The starting design is a nanobody that sits against a largely helical surface of Pseudomonas valyl-tRNA synthetase, possibly just one domain of the enzyme.

Target: MRNIRIALISFGVAGLAMSAQARELMPNDRYMCSWGAGTAARAQELKLAGVSLYAARQKIHSYKFSKSWMRMMAMGITEQTYDSPTRFKPEAVRQSFYNDCVKYKLARK

Starting nanobody: QVQLVESGGGLVQAEGSLRLSCLVSGDTFDSFNVGWYRQAPGKQREFVARILVFEMISYADSVRGRFTISKDNSKKTLYLQMGSLQPEDTAVYYCRLSNGDIYWGQGTQVTVSS

Predicted structure:
């Protein structure tokens, strides 16, 4: 009878990884969603202030990002924000982006 | 040198479907924000759909639920599946890549007859 091996397999695998991780973002995904939400809020501030998309892109181009992927994400998020016709307050855009990002990341897991 | 070639456009009846493709040549594809834009006669170019580099997808409200954007990194190809087409979807469709620089395709004509 496989009583020791079955008990170890059941005890070690099922209890820890599935319940905790299935409901929460991993730390790097949480950071990326929060960073992206801040970027979206900043883009919305520029849009509401009447800054053209061209000028907003120039600000991003000149900013010193620590990683190249950050500039690419900032460009995409800014273009997405400007493509939206909404004029919600920047904090509403931050929260909406964060919620959408979280839903997307959890759905892929 | 990055080059973009769209295909799959054509004439289709209302409620019909089309699938657009955008083949990208060059060394990298998966490091770009990628998307589709369109320009109808006499109008400004407008956003249709986008995949950001972290793979978050967004759509223009006018196409949400009818169009699906996707990509295949191994084939360096961006797709737009268009369903429930209406005459108002008639436009030249452009694929677009962005990584700080912007690259446009030449466009493909989509014509939806009533």
């Amino acid at each position: 009878m496989r009583n020791i091996r079955i008990a170890l397999i059941s005890f070690g695998v099922a209890g820890l990884a599935m319940s905790a991780q299935a409901r929460e973002l991993m730390p790097n995904d949480r950071y990326m969603c929060s960073w992206g939400a801040g970027t979206a809020a900043r883009a919305q501030e520029l849009k509401l202030a009447g800054v053209s998309l061209y000028a907003a892109r120039q600000k991003i181009h000149s900013y010193k990002f620590s990683k190249s992927w950050m500039r690419m994400m900032a460009m995409g998020i800014t273009e997405q924000t400007y493509d939206s016709p909404t004029r919600f307050k920047p904090e509403a855009v931050r929260q909406s982006f964060y919620n959408d990002c979280v839903k997307y990341k959890l759905a892929r897991k | 040198q990055v080059q973009l070639v769209e295909s799959g456009g054509g004439l289709v009846q209302a409620e019909g479907s089309l699938r657009l493709s955008c083949l990208v040549s060059g060394d990298t594809f998966d490091s770009f924000n990628v998307g589709w834009y369109r320009q109808a006669p006499g109008k400004q170019r407008e956003f249709v759909a986008r995949i950001l580099v972290f793979e978050m997808i967004s759509y223009a409200d006018s196409v949400r639920g009818r169009f699906t954007i996707s990509k295949d990194n191994s084939k360096k190809t961006l797709y737009l599946q268009m369903g429930s087409l209406q005459p108002e979807d008639t436009a030249v469709y452009y694929c677009r890549l962005s990584n700080g620089d912007i690259y446009w395709g030449q466009g493909t004509q989509v014509t939806v007859s009533s």

Numbering runs sequentially along each chain, without an antibody scheme. CDR2 lies across target M73, I77 and F97, CDR1 meets target M72, and CDR3 reaches target R57 and E79. All structures and binding effects here come from computed models of the complex, not from measurement.

## Design 1

What do E55K and S98T do, given that E55 pairs with target R108 and S98 only grazes the surface?

They are expected to hurt. K55 keeps the contacts that E55 makes with target Y104, but puts a positive charge beside R108, so repulsion probably contributes.

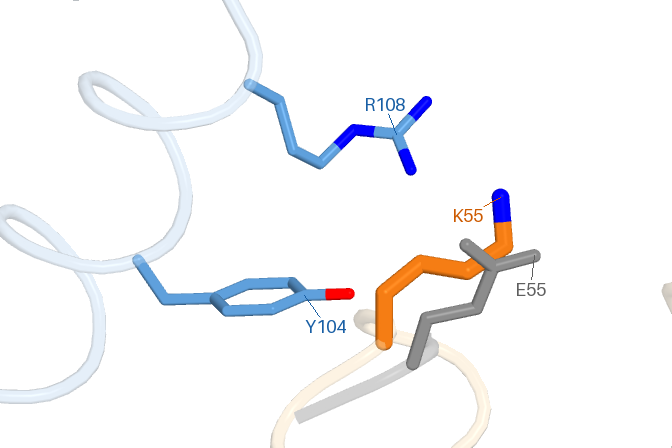
E55K near target Y104 and R108, with the old side chain gray, the new one orange and target residues blue. Only one of the repeated predictions is pictured each time, with dashes for its possible hydrogen bonds; the text follows the consensus of the predictions, so the two can differ.

## Design 2

M56 rests on target F97, D100 and C101, and I102 on target R57. How do M56I and I102D fare?

This pair is expected to hurt. The model finds no reliable placement for the nanobody, so contacts cannot show which replacement is responsible.

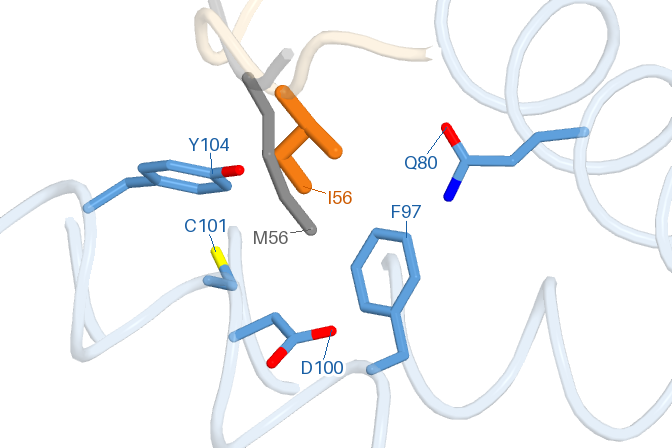
M56I with target Q80, F97, D100, C101 and Y104.

## Design 3

What about N33T and L52I, where N33 hydrogen-bonds to the backbone of target M72 and L52 lies on target G76?

The replacements are expected to hurt, and the pose becomes uncertain. Both new side chains branch close to the backbone, which may fit poorly against a helix.

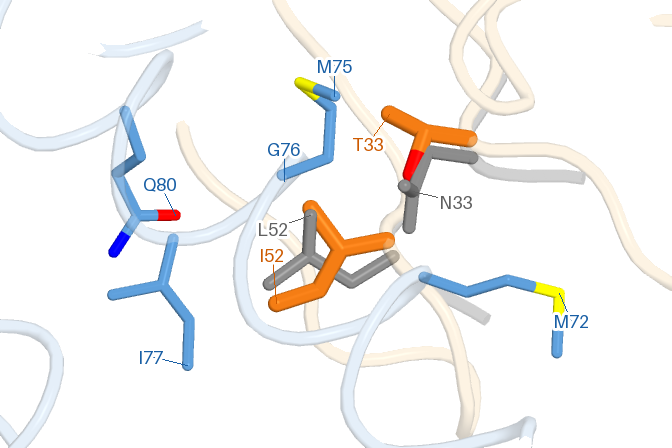
L52I and N33T with target M72, M75, G76, I77 and Q80.

## Design 4

S31 brushes target M72, while R96 forms a salt bridge with target E79 near the like-charged R57. What follows from S31T and R96P?

Together they are expected to hurt, with no convincing pose. Proline cannot form that bridge and may also distort the base of CDR3.

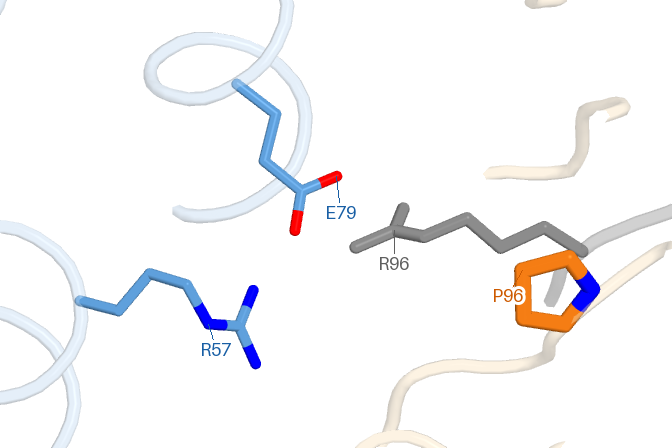
R96P with target R57 and E79.

## Design 5

What comes of S31Y and G100S, with S31 skimming target M72 and the G100 backbone bonded to target R57?

They are expected to help, and this design becomes the current lead. Y31 settles against M72, the S100 backbone bonds to target R57 and H61, and binder Y37 gains contact with target D83. Either the larger aromatic surface or the added bonding could explain the gain.

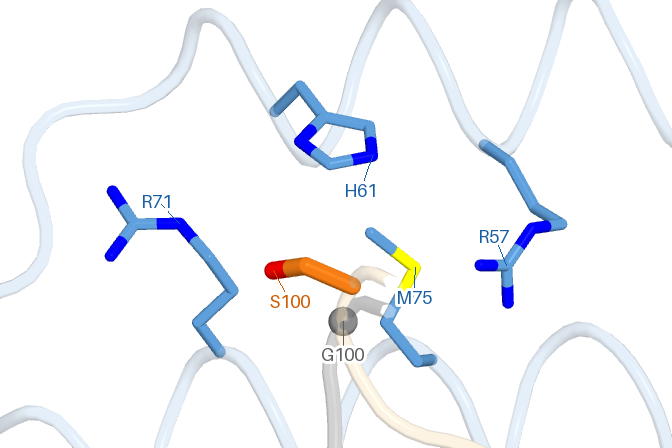
G100S with target R57, H61, R71 and M75.

## Design 6

S58 hydrogen-bonds to target Q80, and R96 pairs with target E79. How does the current lead respond to S58D and R96F?

The change is expected to hurt badly. Neither new residue holds a steady contact, so the loss of two polar links is the likely cost.

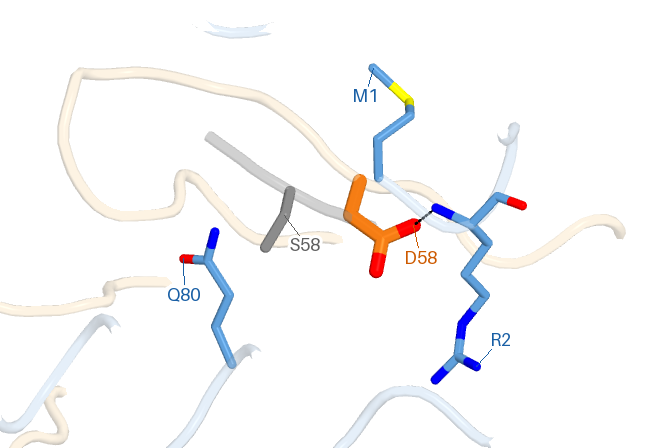
S58D with target M1, R2 and Q80.

## Design 7

What happens with R50H and M56L, when R50 touches target Q80 and bridges to D83, and M56 covers target F97, D100 and C101?

These are expected to hurt greatly. No dependable pose emerges, leaving the cause unclear.

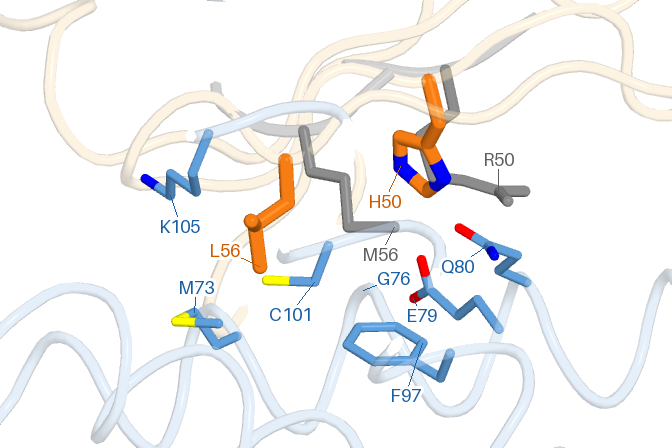
M56L and R50H with target M73, Q80, F97 and C101.

## Design 8

How do S58G and R96L play out at the positions that bond to target Q80 and E79?

They are expected to hurt severely. Both positions lose their hold, and binder Y37 stops leaning on target D83. Glycine has no hydroxyl and leucine no charge, which plausibly accounts for the drop.

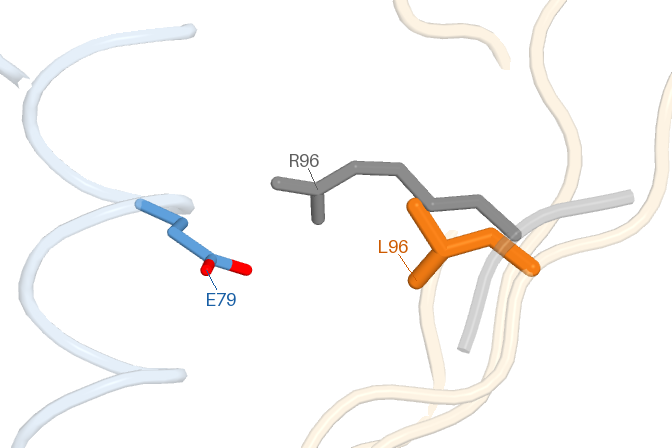
R96L with target E79.

## Design 9

M56 lies on target F97, D100 and C101, and R96 bridges to target E79. What do M56F and R96K bring?

The combination is expected to hurt. Yet F56 keeps its neighbors and adds target Y104, while K96 retains the bridge. The contacts do not explain the loss.

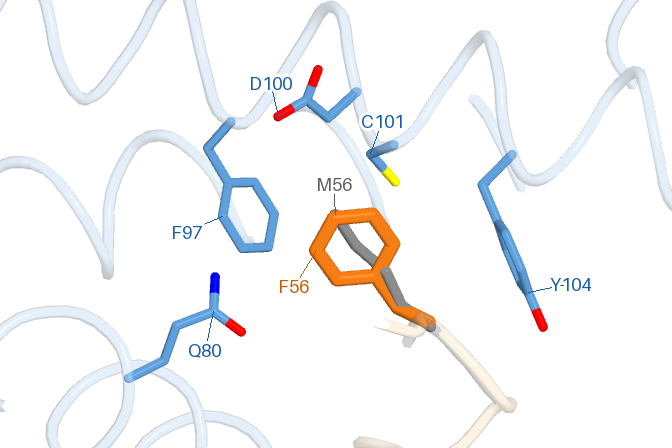
M56F with target Q80, F97, D100, C101 and Y104.

## Design 10

What about R50N and M56I, which alter the salt bridge to target D83 and the packing around target F97?

They are expected to help, and both join the current lead. The pose shifts: N50 hydrogen-bonds to target Q80, I56 nestles among target M32, M73, F97 and C101, and binder F47 gains a backbone-to-backbone bond with D83. Better hydrophobic burial and new bonds may outweigh the lost bridge. M56I also appears in design 2, so its accompanying replacement matters.

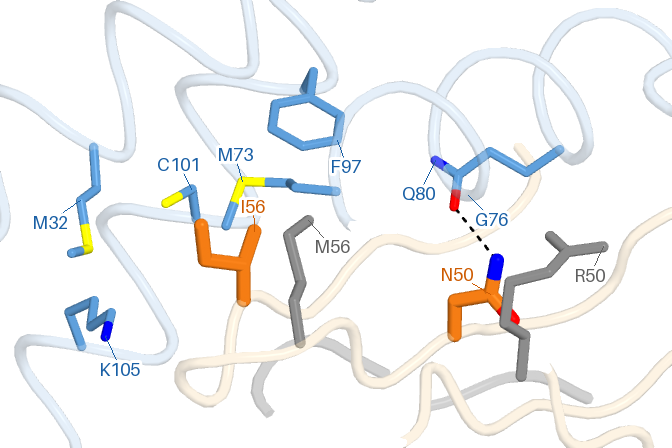
M56I and R50N with target M32, M73, Q80, F97 and C101.

## Design 11

Y31 now only brushes target M72, while S58 bonds to target Q80 and touches F97. Where do Y31V and S58K lead?

They are expected to hurt considerably. K58 gains a salt bridge with target D100, but the Q80 hydrogen bond goes, as does the backbone bond of binder F47. A long side chain may disturb the close fit.

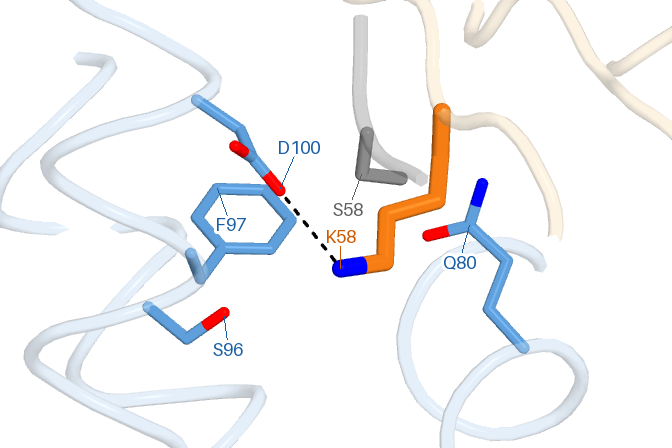
S58K with target Q80, S96, F97 and D100.

## Design 12

What do F32M and L52I do, with binder F32 grazing target M72 and L52 spanning target G76, I77 and F97?

The pair is expected to hurt badly. In a shifted pose, M32 of the binder makes no lasting contact, and I52 trades I77 and F97 for target Q80. Leucine's shape probably suits this hydrophobic patch better, consistent with design 3.

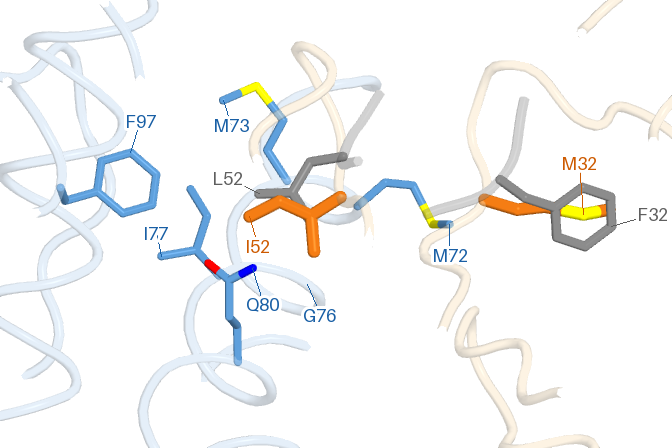
L52I and F32M with target M72, G76, I77, Q80 and F97.

## Design 13

S98 lightly touches target M72 and E79, and I102 target R57 and E79. How do S98L and I102R turn out?

They are expected to hurt, although binder R96 gains a bridge to target D83. L98 scarcely reaches E79 and R102 finds no steady partner, so the added bulk seems to buy little.

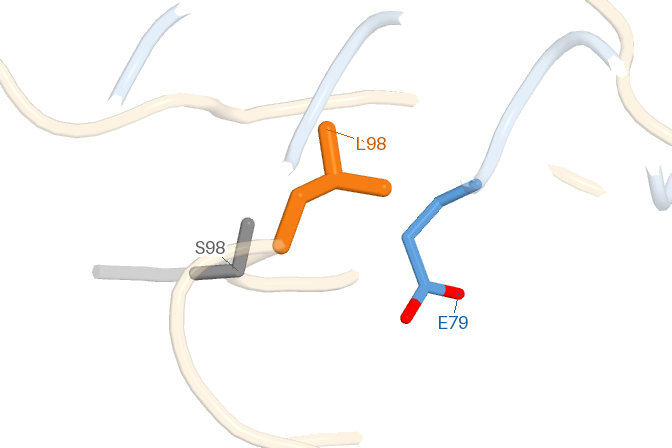
S98L with target E79.

## Design 14

What follows from F54I and I57N, where F54 rests on target M32 and W69, and I57 on target Y104?

This design is expected to hurt binding substantially. N57 still meets Y104, but I54 exchanges W69 for target M73, the pose moves, and binder N33 and F47 lose hydrogen bonds. The aromatic ring may help seat the loop.

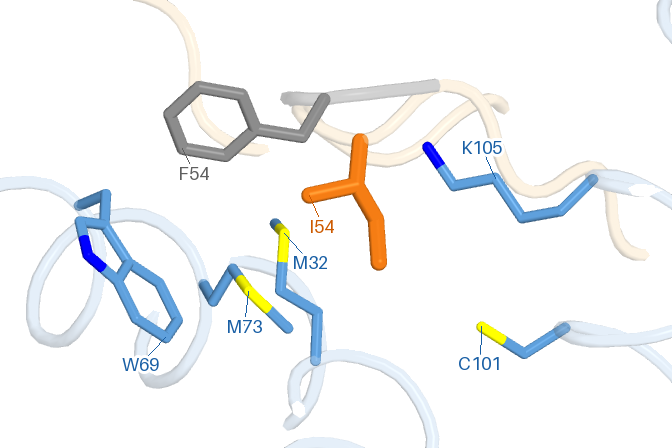
F54I with target M32, W69, M73, C101 and K105.

## Design 15

Binder F32 skims target M72, and S58 meets target Q80 and F97. What comes of F32Y and S58K?

They are expected to hurt greatly. Y32 presses on M72 and K58 pairs with target D100, but the nanobody shifts and its F47 leaves target D83. As in design 11, lysine may cost more than its bridge returns.

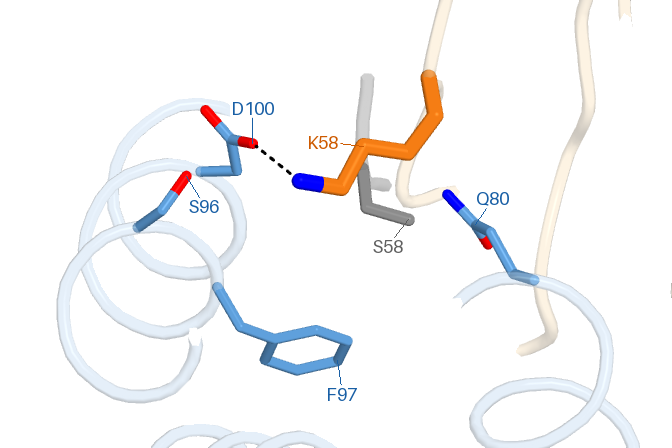
S58K with target Q80, S96, F97 and D100.

## Design 16

How do F54L and S58R fare, with F54 against target M32 and W69, and S58 bonded to target Q80?

Together they are expected to hurt severely. Those contacts survive, and R58 adds a bridge to target D100. The cost may lie elsewhere, as binder F47 loses its backbone bond and binder L52 leaves target F97.

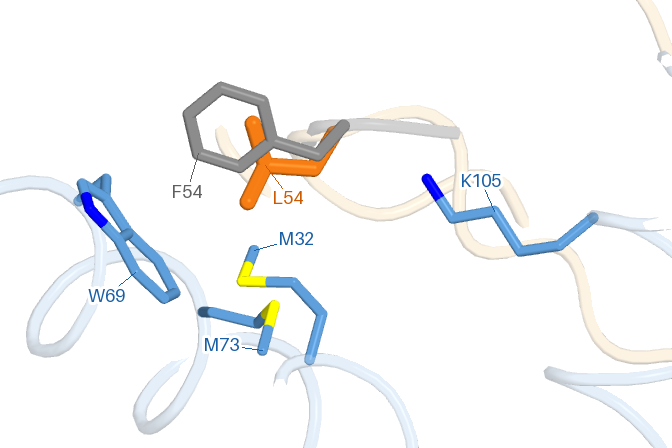
F54L with target M32, W69, M73 and K105.

## Design 17

I57 lies on target Y104, and S58 beside target Q80 and F97. What happens with I57T and S58E?

The replacements are expected to hurt heavily, and no trustworthy pose results. Glutamate might crowd the site or repel target D100, though that is conjecture.

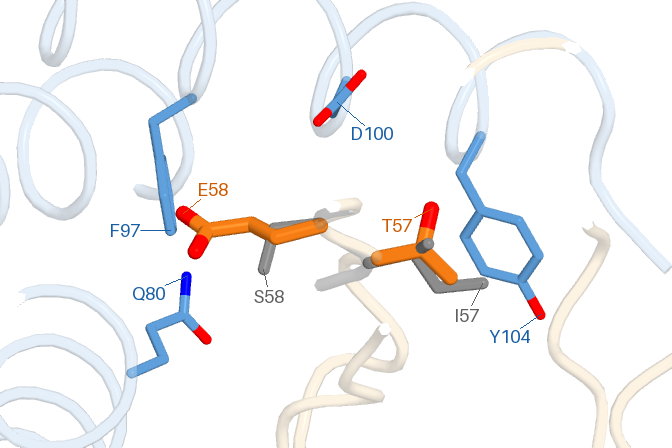
S58E and I57T laid onto the earlier design's pose, with target Q80, F97, D100 and Y104.

## Design 18

What about E55T and S58T, now that E55 only grazes target K105 and R108 while S58 holds target Q80?

They are expected to hurt badly, and the model cannot place the nanobody reliably. Even one extra methyl group at position 58 may be too much, but losing the charge of E55 could also matter.

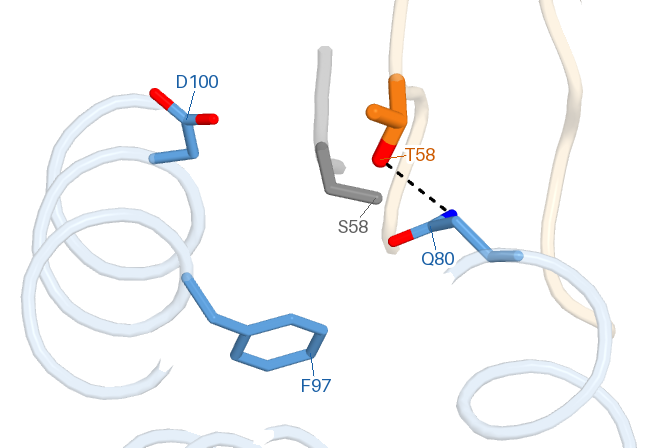
S58T with target Q80, F97 and D100.

## Design 19

S98 brushes target M72 and E79, and S100 no longer has a steady partner. What do S98R and S100G do?

They are expected to help, and the current lead takes both. R98 lies along target M75 and forms a salt bridge with E79, despite the nearby positive target R57. The restored G100 merely skims M72. Arginine's reach and charge offer a plausible explanation, though glycine's flexibility may contribute.

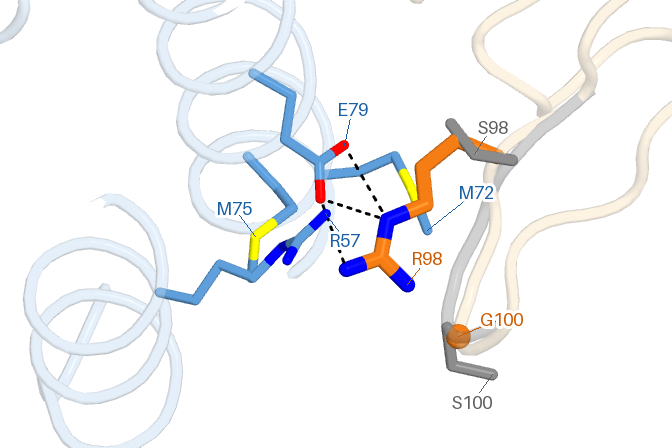
S98R and S100G with target R57, M72, M75 and E79.

## What the target wants

Design 19 is the best overall. It carries S31Y, R50N, M56I and S98R, has a confidently modelled interface, and is predicted to bind far better than the start.

Final nanobody: QVQLVESGGGLVQAEGSLRLSCLVSGDTFDYFNVGWYRQAPGKQREFVANILVFEIISYADSVRGRFTISKDNSKKTLYLQMGSLQPEDTAVYYCRLRNGDIYWGQGTQVTVSS

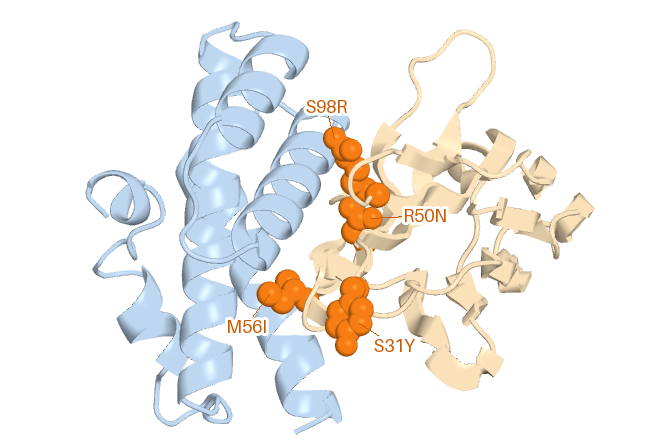
The final complex, with the target pale blue, the binder pale orange and side chains that differ from the start as orange spheres.

The predictions favor a hydrophobic CDR2 of particular shape, with L52, V53, an aromatic F54 and I56 covering target M32, W69, M73, I77 and F97. Beside it they favor compact polar residues: N50 and S58 bond to target Q80, and N33 to the backbone of target M72. Framework Y37 and F47 lie against target D83. Complementary charges complete the site, with E55 facing target R108, R64 facing target D100, and R96 and R98 facing target E79.

Because replacements come in pairs, advice on single positions is tentative. Still, the models disfavor replacing S58, R96, F54 or E55, or putting isoleucine at binder position 52. They also disfavor a new salt bridge that comes at the expense of the surrounding fit.